The target is an XRE-family helix-turn-helix DNA-binding transcriptional regulator from Lachnospiraceae.

Target sequence: MDIFEVFVDMQATGDKIKQLRKQNHYKVFDLANALGLESEQAIYKWQRGQCLPNADNLVRLSILFGCHIDDILVHNMTAGEDESPLLPLCA

Starting nanobody sequence, numbered sequentially rather than by an antibody scheme: QVQLVESGGGLVQPGGRLRLSCAASGFTFSDYDMQWYRQSPGTERELVAAIYDKTGDTDYGDSVKGRFTISRDNAKTTVYLEMNSLKPEDTATYYCSADDASRDYWGRGTQVTVSS

Here is the predicted structure of the unmutated complex.
Amino acid sequence: MDIFEVFVDMQATGDKIKQLRKQNHYKVFDLANALGLESEQAIYKWQRGQCLPNADNLVRLSILFGCHIDDILVHNMTAGEDESPLLPLCA
Amino acid sequence: QVQLVESGGGLVQPGGRLRLSCAASGFTFSDYDMQWYRQSPGTERELVAAIYDKTGDTDYGDSVKGRFTISRDNAKTTVYLEMNSLKPEDTATYYCSADDASRDYWGRGTQVTVSS
């Protein structure tokens, strides 16, 4: 495996966050409060693949969901498409 | 059976107005955050507007801020999208969506076409 072919799949990660949130019975409002976020907008942005949680929030999600960060982040290997390395972050 | 049924779409001239409605049934409407999304052929769905269950706060996509208004009527189990100053770029299928702690529901969409 060439490490330069590995990147985080933002939409798949967002789908995983939604799945884990529902498995743990969080409304978006309740998860936002548990993370100390000002609004639900950040969680919805993560879920639709618009951006990733920052490192602090990834750790907090792993604790709230009772899983590892690599259970939240979904990575894909894209051997033929190298032009998606930019990963915008939000809260 | 859960249903989200959008209505109010149609053909309208640039600068025109439309009001979309989304009638919800089969679930406890007041427990859900409600959203409008839109999608044009060949593009990904994008958020148009959201109205949050607990706070009543609203959120809008950048391209529609100031022109569109989301509202909800819990007694009628209906969410609305008031669309003003419509542009050809607003042409899309508009989808109603509902989200809570367990469920995620989507309507079948209503077409909005803005053309002279």
């Amino acid at each position: 495996m060439d490490i330069f072919e590995v990147f985080v799949d933002m939409q798949a990660t967002g789908d995983k966050i939604k799945q884990l949130r529902k498995q743990n019975h969080y409304k978006v409002f309740d998860l936002a409060n548990a993370l100390g976020l000002e609004s639900e907008q950040a969680i919805y942005k993560w879920q639709r693949g618009q951006c990733l949680p920052n490192a602090d929030n990834l750790v907090r999600l792993s604790i709230l969901f009772g899983c590892h960060i690599d259970d939240i982040l979904v990575h894909n290997m894209t051997a033929g498409e190298d032009e998606s390395p930019l990963l915008p972050l939000c809260a | 059976q859960v249903q989200l049924v959008e209505s109010g779409g149609g053909l309208v001239q640039p600068g025109g107005r439309l009001r979309l409605s989304c009638a919800a049934s089969g679930f406890t409407f007041s427990d859900y955050d409600m959203q409008w999304y839109r999608q044009s052929p060949g593009t990904e769905r994008e958020l148009v507007a959201a109205i949050y269950d607990k706070t009543g706060d609203t959120d809008y996509g950048d391209s529609v801020k100031g022109r569109f208004t989301i509202s909800r009527d819990n007694a009628k189990t209906t969410v609305y999208l008031e669309m003003n100053s419509l542009k050809p770029e607003d042409t899309a299928t508009y989808y109603c969506s509902a989200d809570d702690a367990s469920r995620d529901y989507w309507g079948r969409g209503t077409q909005v076409t803005v053309s002279s």

All structures and outcomes described here come from computation, and none has been measured experimentally.

The first design changes the binder's Ser102 to Thr in CDR3, where the serine only grazes target Lys22 and His25. The change seems to do nothing for predicted binding. Thr102 rests against His25, but binder Thr55 loses its contact with target Phe29, so the two effects may cancel. The starting sequence remains the working design.

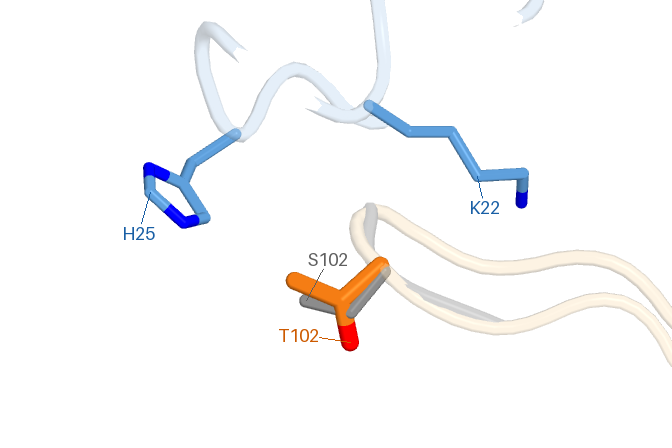
Ser102 to Thr beside target Lys22 and His25, with the old side chain in gray, the new one in orange and target residues in blue. In every panel, a dashed line is a polar contact in that particular model; a bond that most other predictions lack is treated as absent in the text.

In CDR2, binder Asp59 lies against target Gln41 and hydrogen-bonds to it. The Asp59 to Gln variant looks, in prediction, like a worse binder than the working design. It has no reliable pose, so its contacts are unknown, but a longer, neutral side chain may fail to reproduce the bond to Gln41. Asp59 stays.

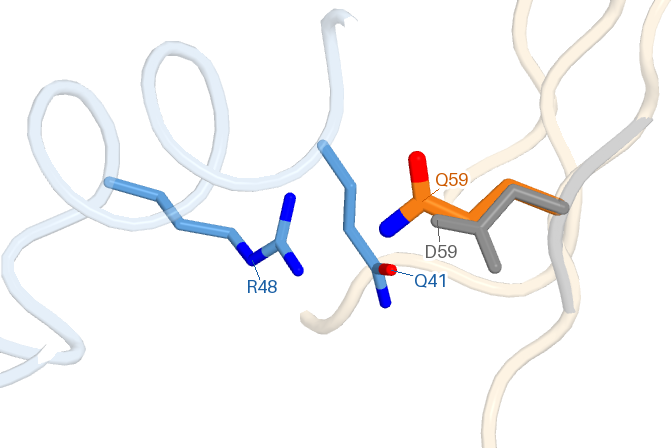
Asp59 to Gln, superimposed on the earlier design's pose, with target Gln41 and Arg48.

The next design combines Asp33 to Trp, Tyr52 to Arg, Asp100 to Gln and Ala101 to Phe. Asp33, in CDR1, hydrogen-bonds to target Tyr44 and sits near Glu40, while Tyr52, in CDR2, leans on both. In CDR3, the Asp100 backbone bonds to target Arg21 and Lys22, and Ala101 fits against target His25, Tyr26 and Lys27. If we introduce all four, we can expect looser binding, and they are set aside. The variant cannot be placed with confidence. The large new rings may crowd the interface, although no substitution can be blamed individually.

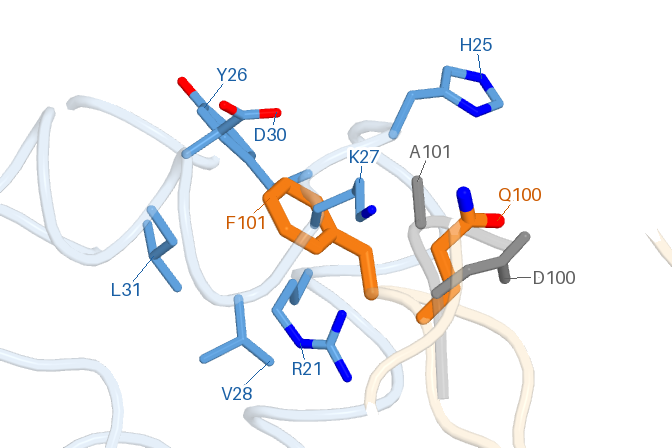
Ala101 to Phe and Asp100 to Gln, overlaid on the earlier pose near target Arg21, His25, Tyr26 and Lys27.

Another combination changes Asp33 to Val, Tyr52 to His, Asp99 to Glu and Ala101 to Arg. It revisits three of those positions and adds Asp99 in CDR3, which forms salt bridges with target Arg21 and Lys22 and both touches and hydrogen-bonds to target Tyr44. The prediction flags a possible affinity loss, and the working design stands. No dependable pose emerges. An arginine beside target Lys27 and the removal of the Asp33 hydrogen bond are plausible costs, but their effects cannot be separated.

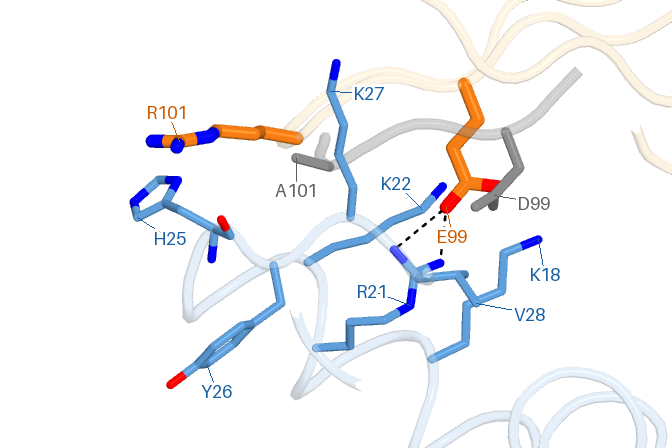
Ala101 to Arg and Asp99 to Glu, with target residues including Arg21, Lys22, His25 and Lys27.

Binder Thr55, in CDR2, sits against the ring of target Phe29. When Thr55 to Leu is applied, modelled contact with the target should weaken, so the threonine is kept. Leucine is ordinarily a good partner for an aromatic ring, yet this variant's placement is uncertain. The site may be too cramped or too polar for it.

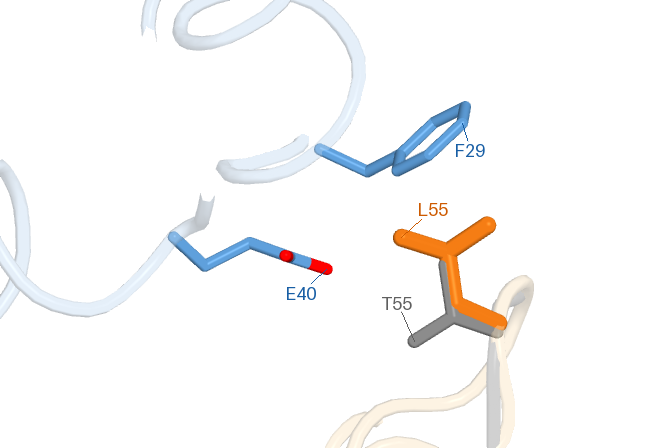
Thr55 to Leu, placed on the earlier pose beside target Phe29 and Glu40.

Changing binder Asp99 to Tyr replaces the carboxylate that links target Arg21, Lys22 and Tyr44. The resulting complex is predicted to hold together less tightly than that of the working design, and Asp99 is retained. There is no trustworthy pose to inspect, but a neutral ring cannot form either salt bridge, which probably accounts for the loss.

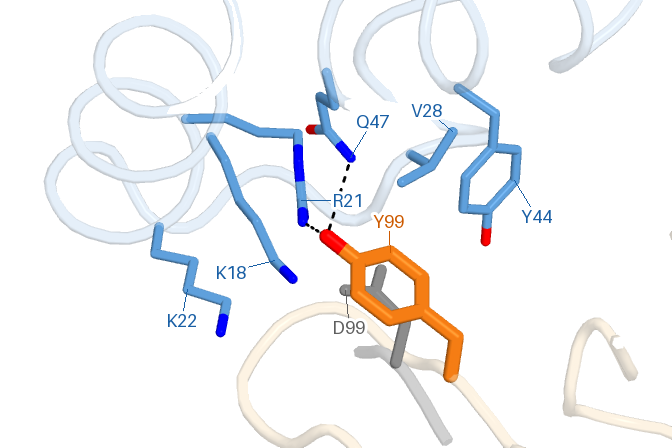
Asp99 to Tyr among target residues including Lys18, Arg21, Lys22 and Tyr44.

Binder Arg103, in CDR3, hydrogen-bonds to target Lys22 through its backbone. The Arg103 to Ser change seems to help predicted binding greatly, and this variant becomes the working design. The backbone bond persists, while target Lys27 gains a salt bridge with binder Asp33 and a contact with binder Lys54. Removing a long, positive side chain near target Lys18, Arg21 and Lys22 probably relieves repulsion or crowding and lets the binder settle more closely.

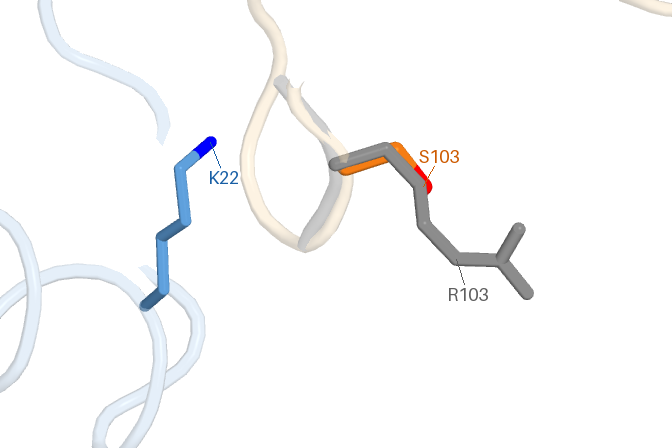
Arg103 to Ser next to target Lys22.

The following design returns to the binder residue that rests on target Phe29, changing Thr55 to Ser. This variant looks like a better binder than the working design in the model, and it is carried forward. Ser55 trades the Phe29 contact for a hydrogen bond to target Glu40. Together with the leucine result, this suggests that the position suits a small hydroxyl-bearing residue better than a hydrophobic one.

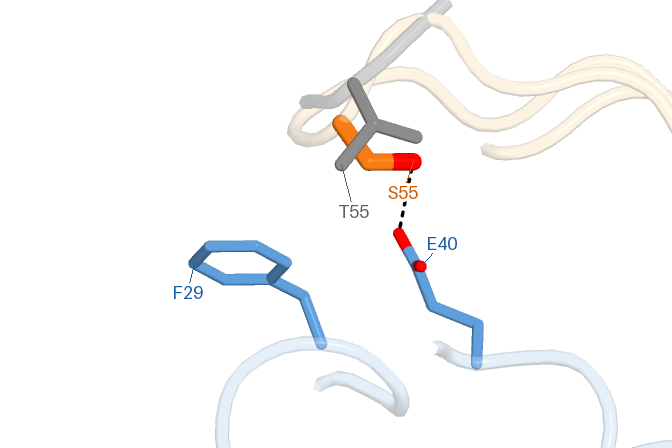
Thr55 to Ser with target Phe29 and Glu40.

The neighbouring binder residue, Lys54, lies against target Lys27 and Phe29. If we introduce Lys54 to Glu, what we see is looser predicted binding, so the lysine stays. Glu54 forms a salt bridge with Lys27 and still touches Phe29, but binder Asp33 loses its own bridge to Lys27 and binder Asp53 no longer packs against it. Three carboxylates may be competing for one lysine while repelling each other.

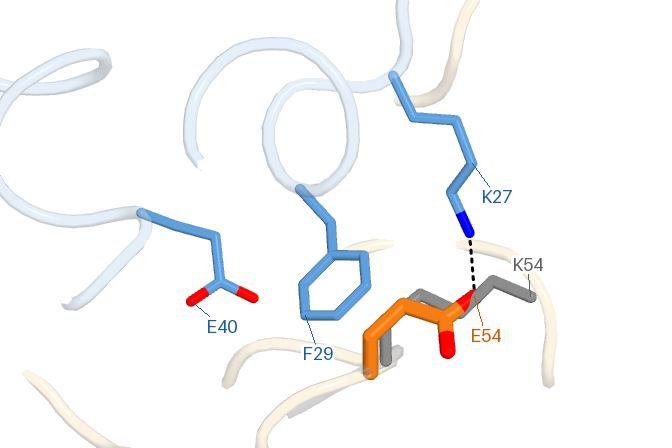
Lys54 to Glu with target Lys27, Phe29 and Glu40.

Changing Asp53 to Ser removes a CDR2 carboxylate that both touches target Lys27 and forms a salt bridge with it. The computed result flags this as possibly neutral for affinity, and it is not adopted. Ser53 hydrogen-bonds to the same lysine, which may be enough to make up for the lost charge pair.

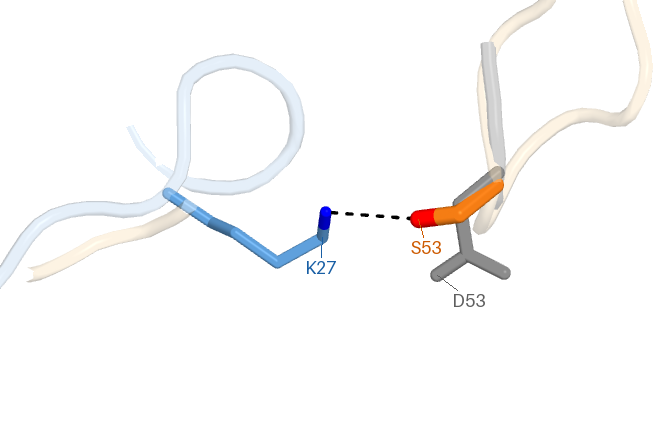
Asp53 to Ser beside target Lys27.

Ser102 to Thr is then tried in the current working design, where the serine only brushes target Lys22. When it is applied, predicted binding should persist essentially unchanged, and the serine is kept. Thr102 makes glancing contact with target Lys22 and His25, apparently too little to matter. Target Lys27 loses its bridge to binder Asp33 and its packing with binder Asp53, at no evident cost.

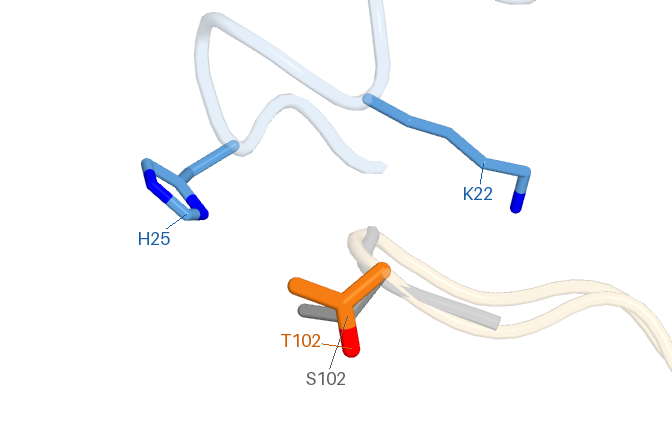
Ser102 to Thr near target Lys22 and His25.

The next design joins Tyr52 to Phe, Ser55 to Thr, Asp57 to Gly and Ala101 to Ser. Beforehand, Tyr52 rests on target Glu40 and Tyr44, Ser55 bonds to Glu40, Asp57 holds a like charge near Glu40, and Ala101 touches target His25 and Lys27. The variant is computed to bind less tightly than the working design and is dropped.

Phe52 additionally reaches target Gln41, as does the backbone of binder Thr58, and Ser101 adds target Tyr26. However, Thr55 returns to target Phe29, Gly57 makes no lasting contact, binder Tyr37 leaves target Arg48, and the same two Lys27 contacts disappear. Giving up the Ser55 hydrogen bond probably contributes, given the earlier comparison of serine and threonine, while the other effects are unresolved.

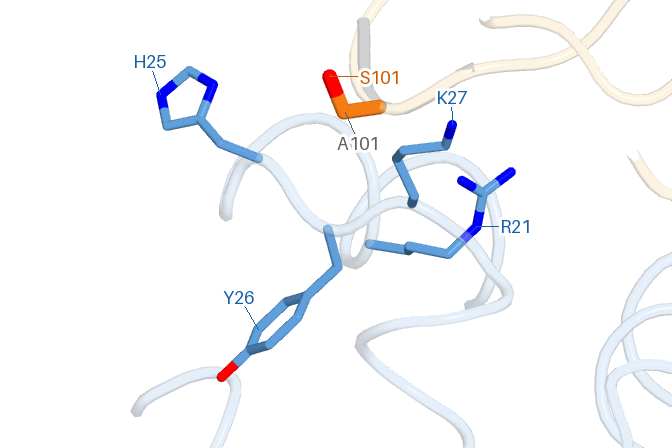
Ala101 to Ser with target Arg21, His25, Tyr26 and Lys27.

Binder Ser103 holds target Lys22 by a backbone hydrogen bond. The Ser103 to Asp change seems to make no real difference to predicted affinity, so the serine remains. Asp103 makes the same backbone bond and adds no salt bridge. The earlier gain at this position therefore probably reflects the removal of arginine more than any special property of serine.

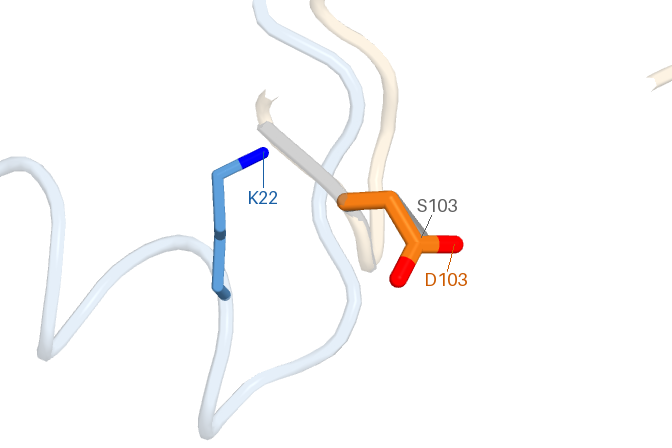
Ser103 to Asp next to target Lys22.

In CDR1, binder Tyr32 makes only marginal contact with target Lys27. The Tyr32 to Arg variant looks like a far worse binder than the working design in prediction, and it is discarded. Arg32 finds no stable partner on the target. Lys27 loses its salt bridges to binder Asp33 and Asp53 and pairs with binder Asp31 instead. New contacts from binder Tyr52 to target Gln41 and from binder Asp59 to target Arg48 do not compensate. The tyrosine may support the loop's shape, or the added positive charge may displace Lys27.

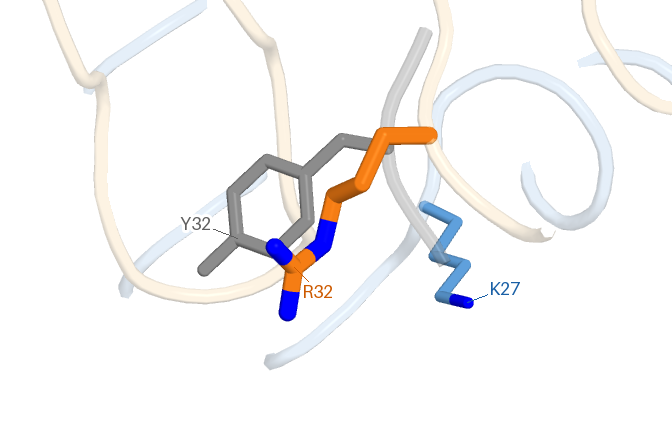
Tyr32 to Arg near target Lys27.

A further design combines Asp53 to Ser, Lys54 to Glu, Asp57 to Asn and Ser102 to Thr. In the working design, Asp53 pairs with target Lys27, Lys54 touches target Lys27 and Phe29, Asp57 lies near target Glu40, and Ser102 skims target Lys22. If we introduce these together, we can expect tighter binding, and all four enter the working design.

Glu54 keeps both contacts and forms a salt bridge with Lys27, which loses its bridge to binder Asp33. Ser53, Asn57 and Thr102 touch the target only lightly. Since Glu54 is unfavorable alone, and Ser53 and Thr102 are each neutral, context may matter: removing the acids at 53 and 57 could make room for a new charge at 54 and ease repulsion from Glu40. Asn57 is never tested alone, however, and no single substitution can be credited.

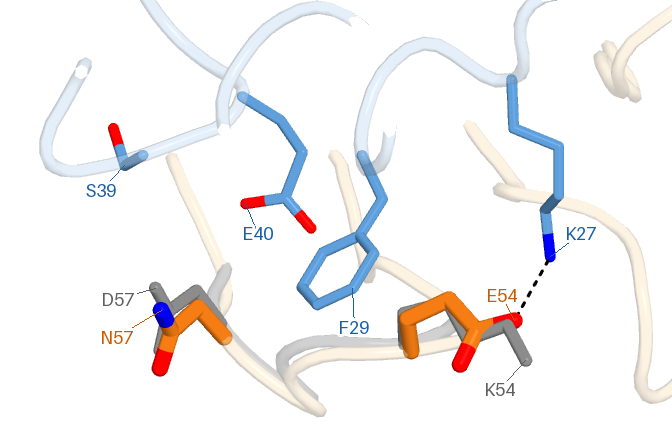
Lys54 to Glu and Asp57 to Asn with target Lys27, Phe29, Ser39 and Glu40.

Another design changes Tyr52 to Thr, Asp99 to Gly, Ala101 to Asp and Asp104 to Phe. Tyr52 lies on target Glu40 and Tyr44, Asp99 links target Arg21, Lys22 and Tyr44, Ala101 meets the target loop from His25 through Lys27, and Asp104, in CDR3, forms a salt bridge with target Lys18. The prediction flags a possible large loss of affinity, and the set is rejected. No reliable pose is found. Removing the side chains behind three salt bridges and an aromatic contact is a likely cause, though the share of each is unknown.

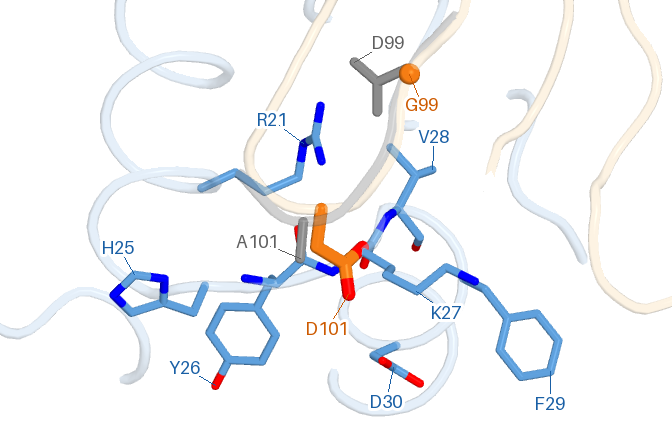
Ala101 to Asp and Asp99 to Gly, superimposed on the earlier pose near target Arg21, His25, Tyr26 and Lys27.

The best design overall carries Asp53 to Ser, Lys54 to Glu, Thr55 to Ser, Asp57 to Asn, Ser102 to Thr and Arg103 to Ser. Its interface is modelled with confidence, and it is predicted to bind far better than the starting nanobody.

Final sequence: QVQLVESGGGLVQPGGRLRLSCAASGFTFSDYDMQWYRQSPGTERELVAAIYSESGNTDYGDSVKGRFTISRDNAKTTVYLEMNSLKPEDTATYYCSADDATSDYWGRGTQVTVSS

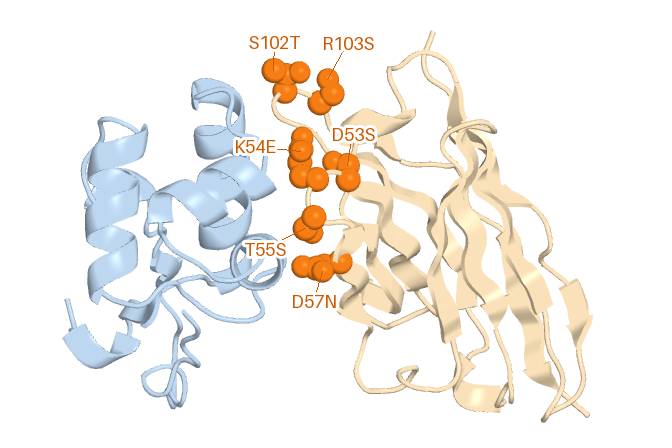
The whole final complex, with the target in pale blue, the binder in pale orange and the side chains that differ from the start as orange spheres.

Against this target, the predictions favor an acidic CDR3 facing the basic helix. Binder Asp99 pairs with target Arg21 and Lys22, binder Asp104 pairs with target Lys18, and binder positions 100 and 103 add backbone hydrogen bonds. Position 103 does best with a short side chain such as serine or aspartate. Binder Ala101 fits the adjacent target loop, while binder Asp33, Gln35 and Tyr52 surround target Tyr44, and framework Tyr37 and Leu47 meet target Arg48, although none of these is varied alone. In CDR2, the preference is for serine at 55 to bond with target Glu40, aspartate at 59 for target Gln41, and glutamate at 54 for target Lys27 when 53 and 57 are neutral and polar.

The predictions disfavor arginine at binder positions 32 and 103, leucine at 55, loss of the carboxylate at 99, and a crowd of acids around target Lys27. They also favor keeping binder Tyr32 despite its slight contact, and judging each new salt bridge together with the contacts it displaces.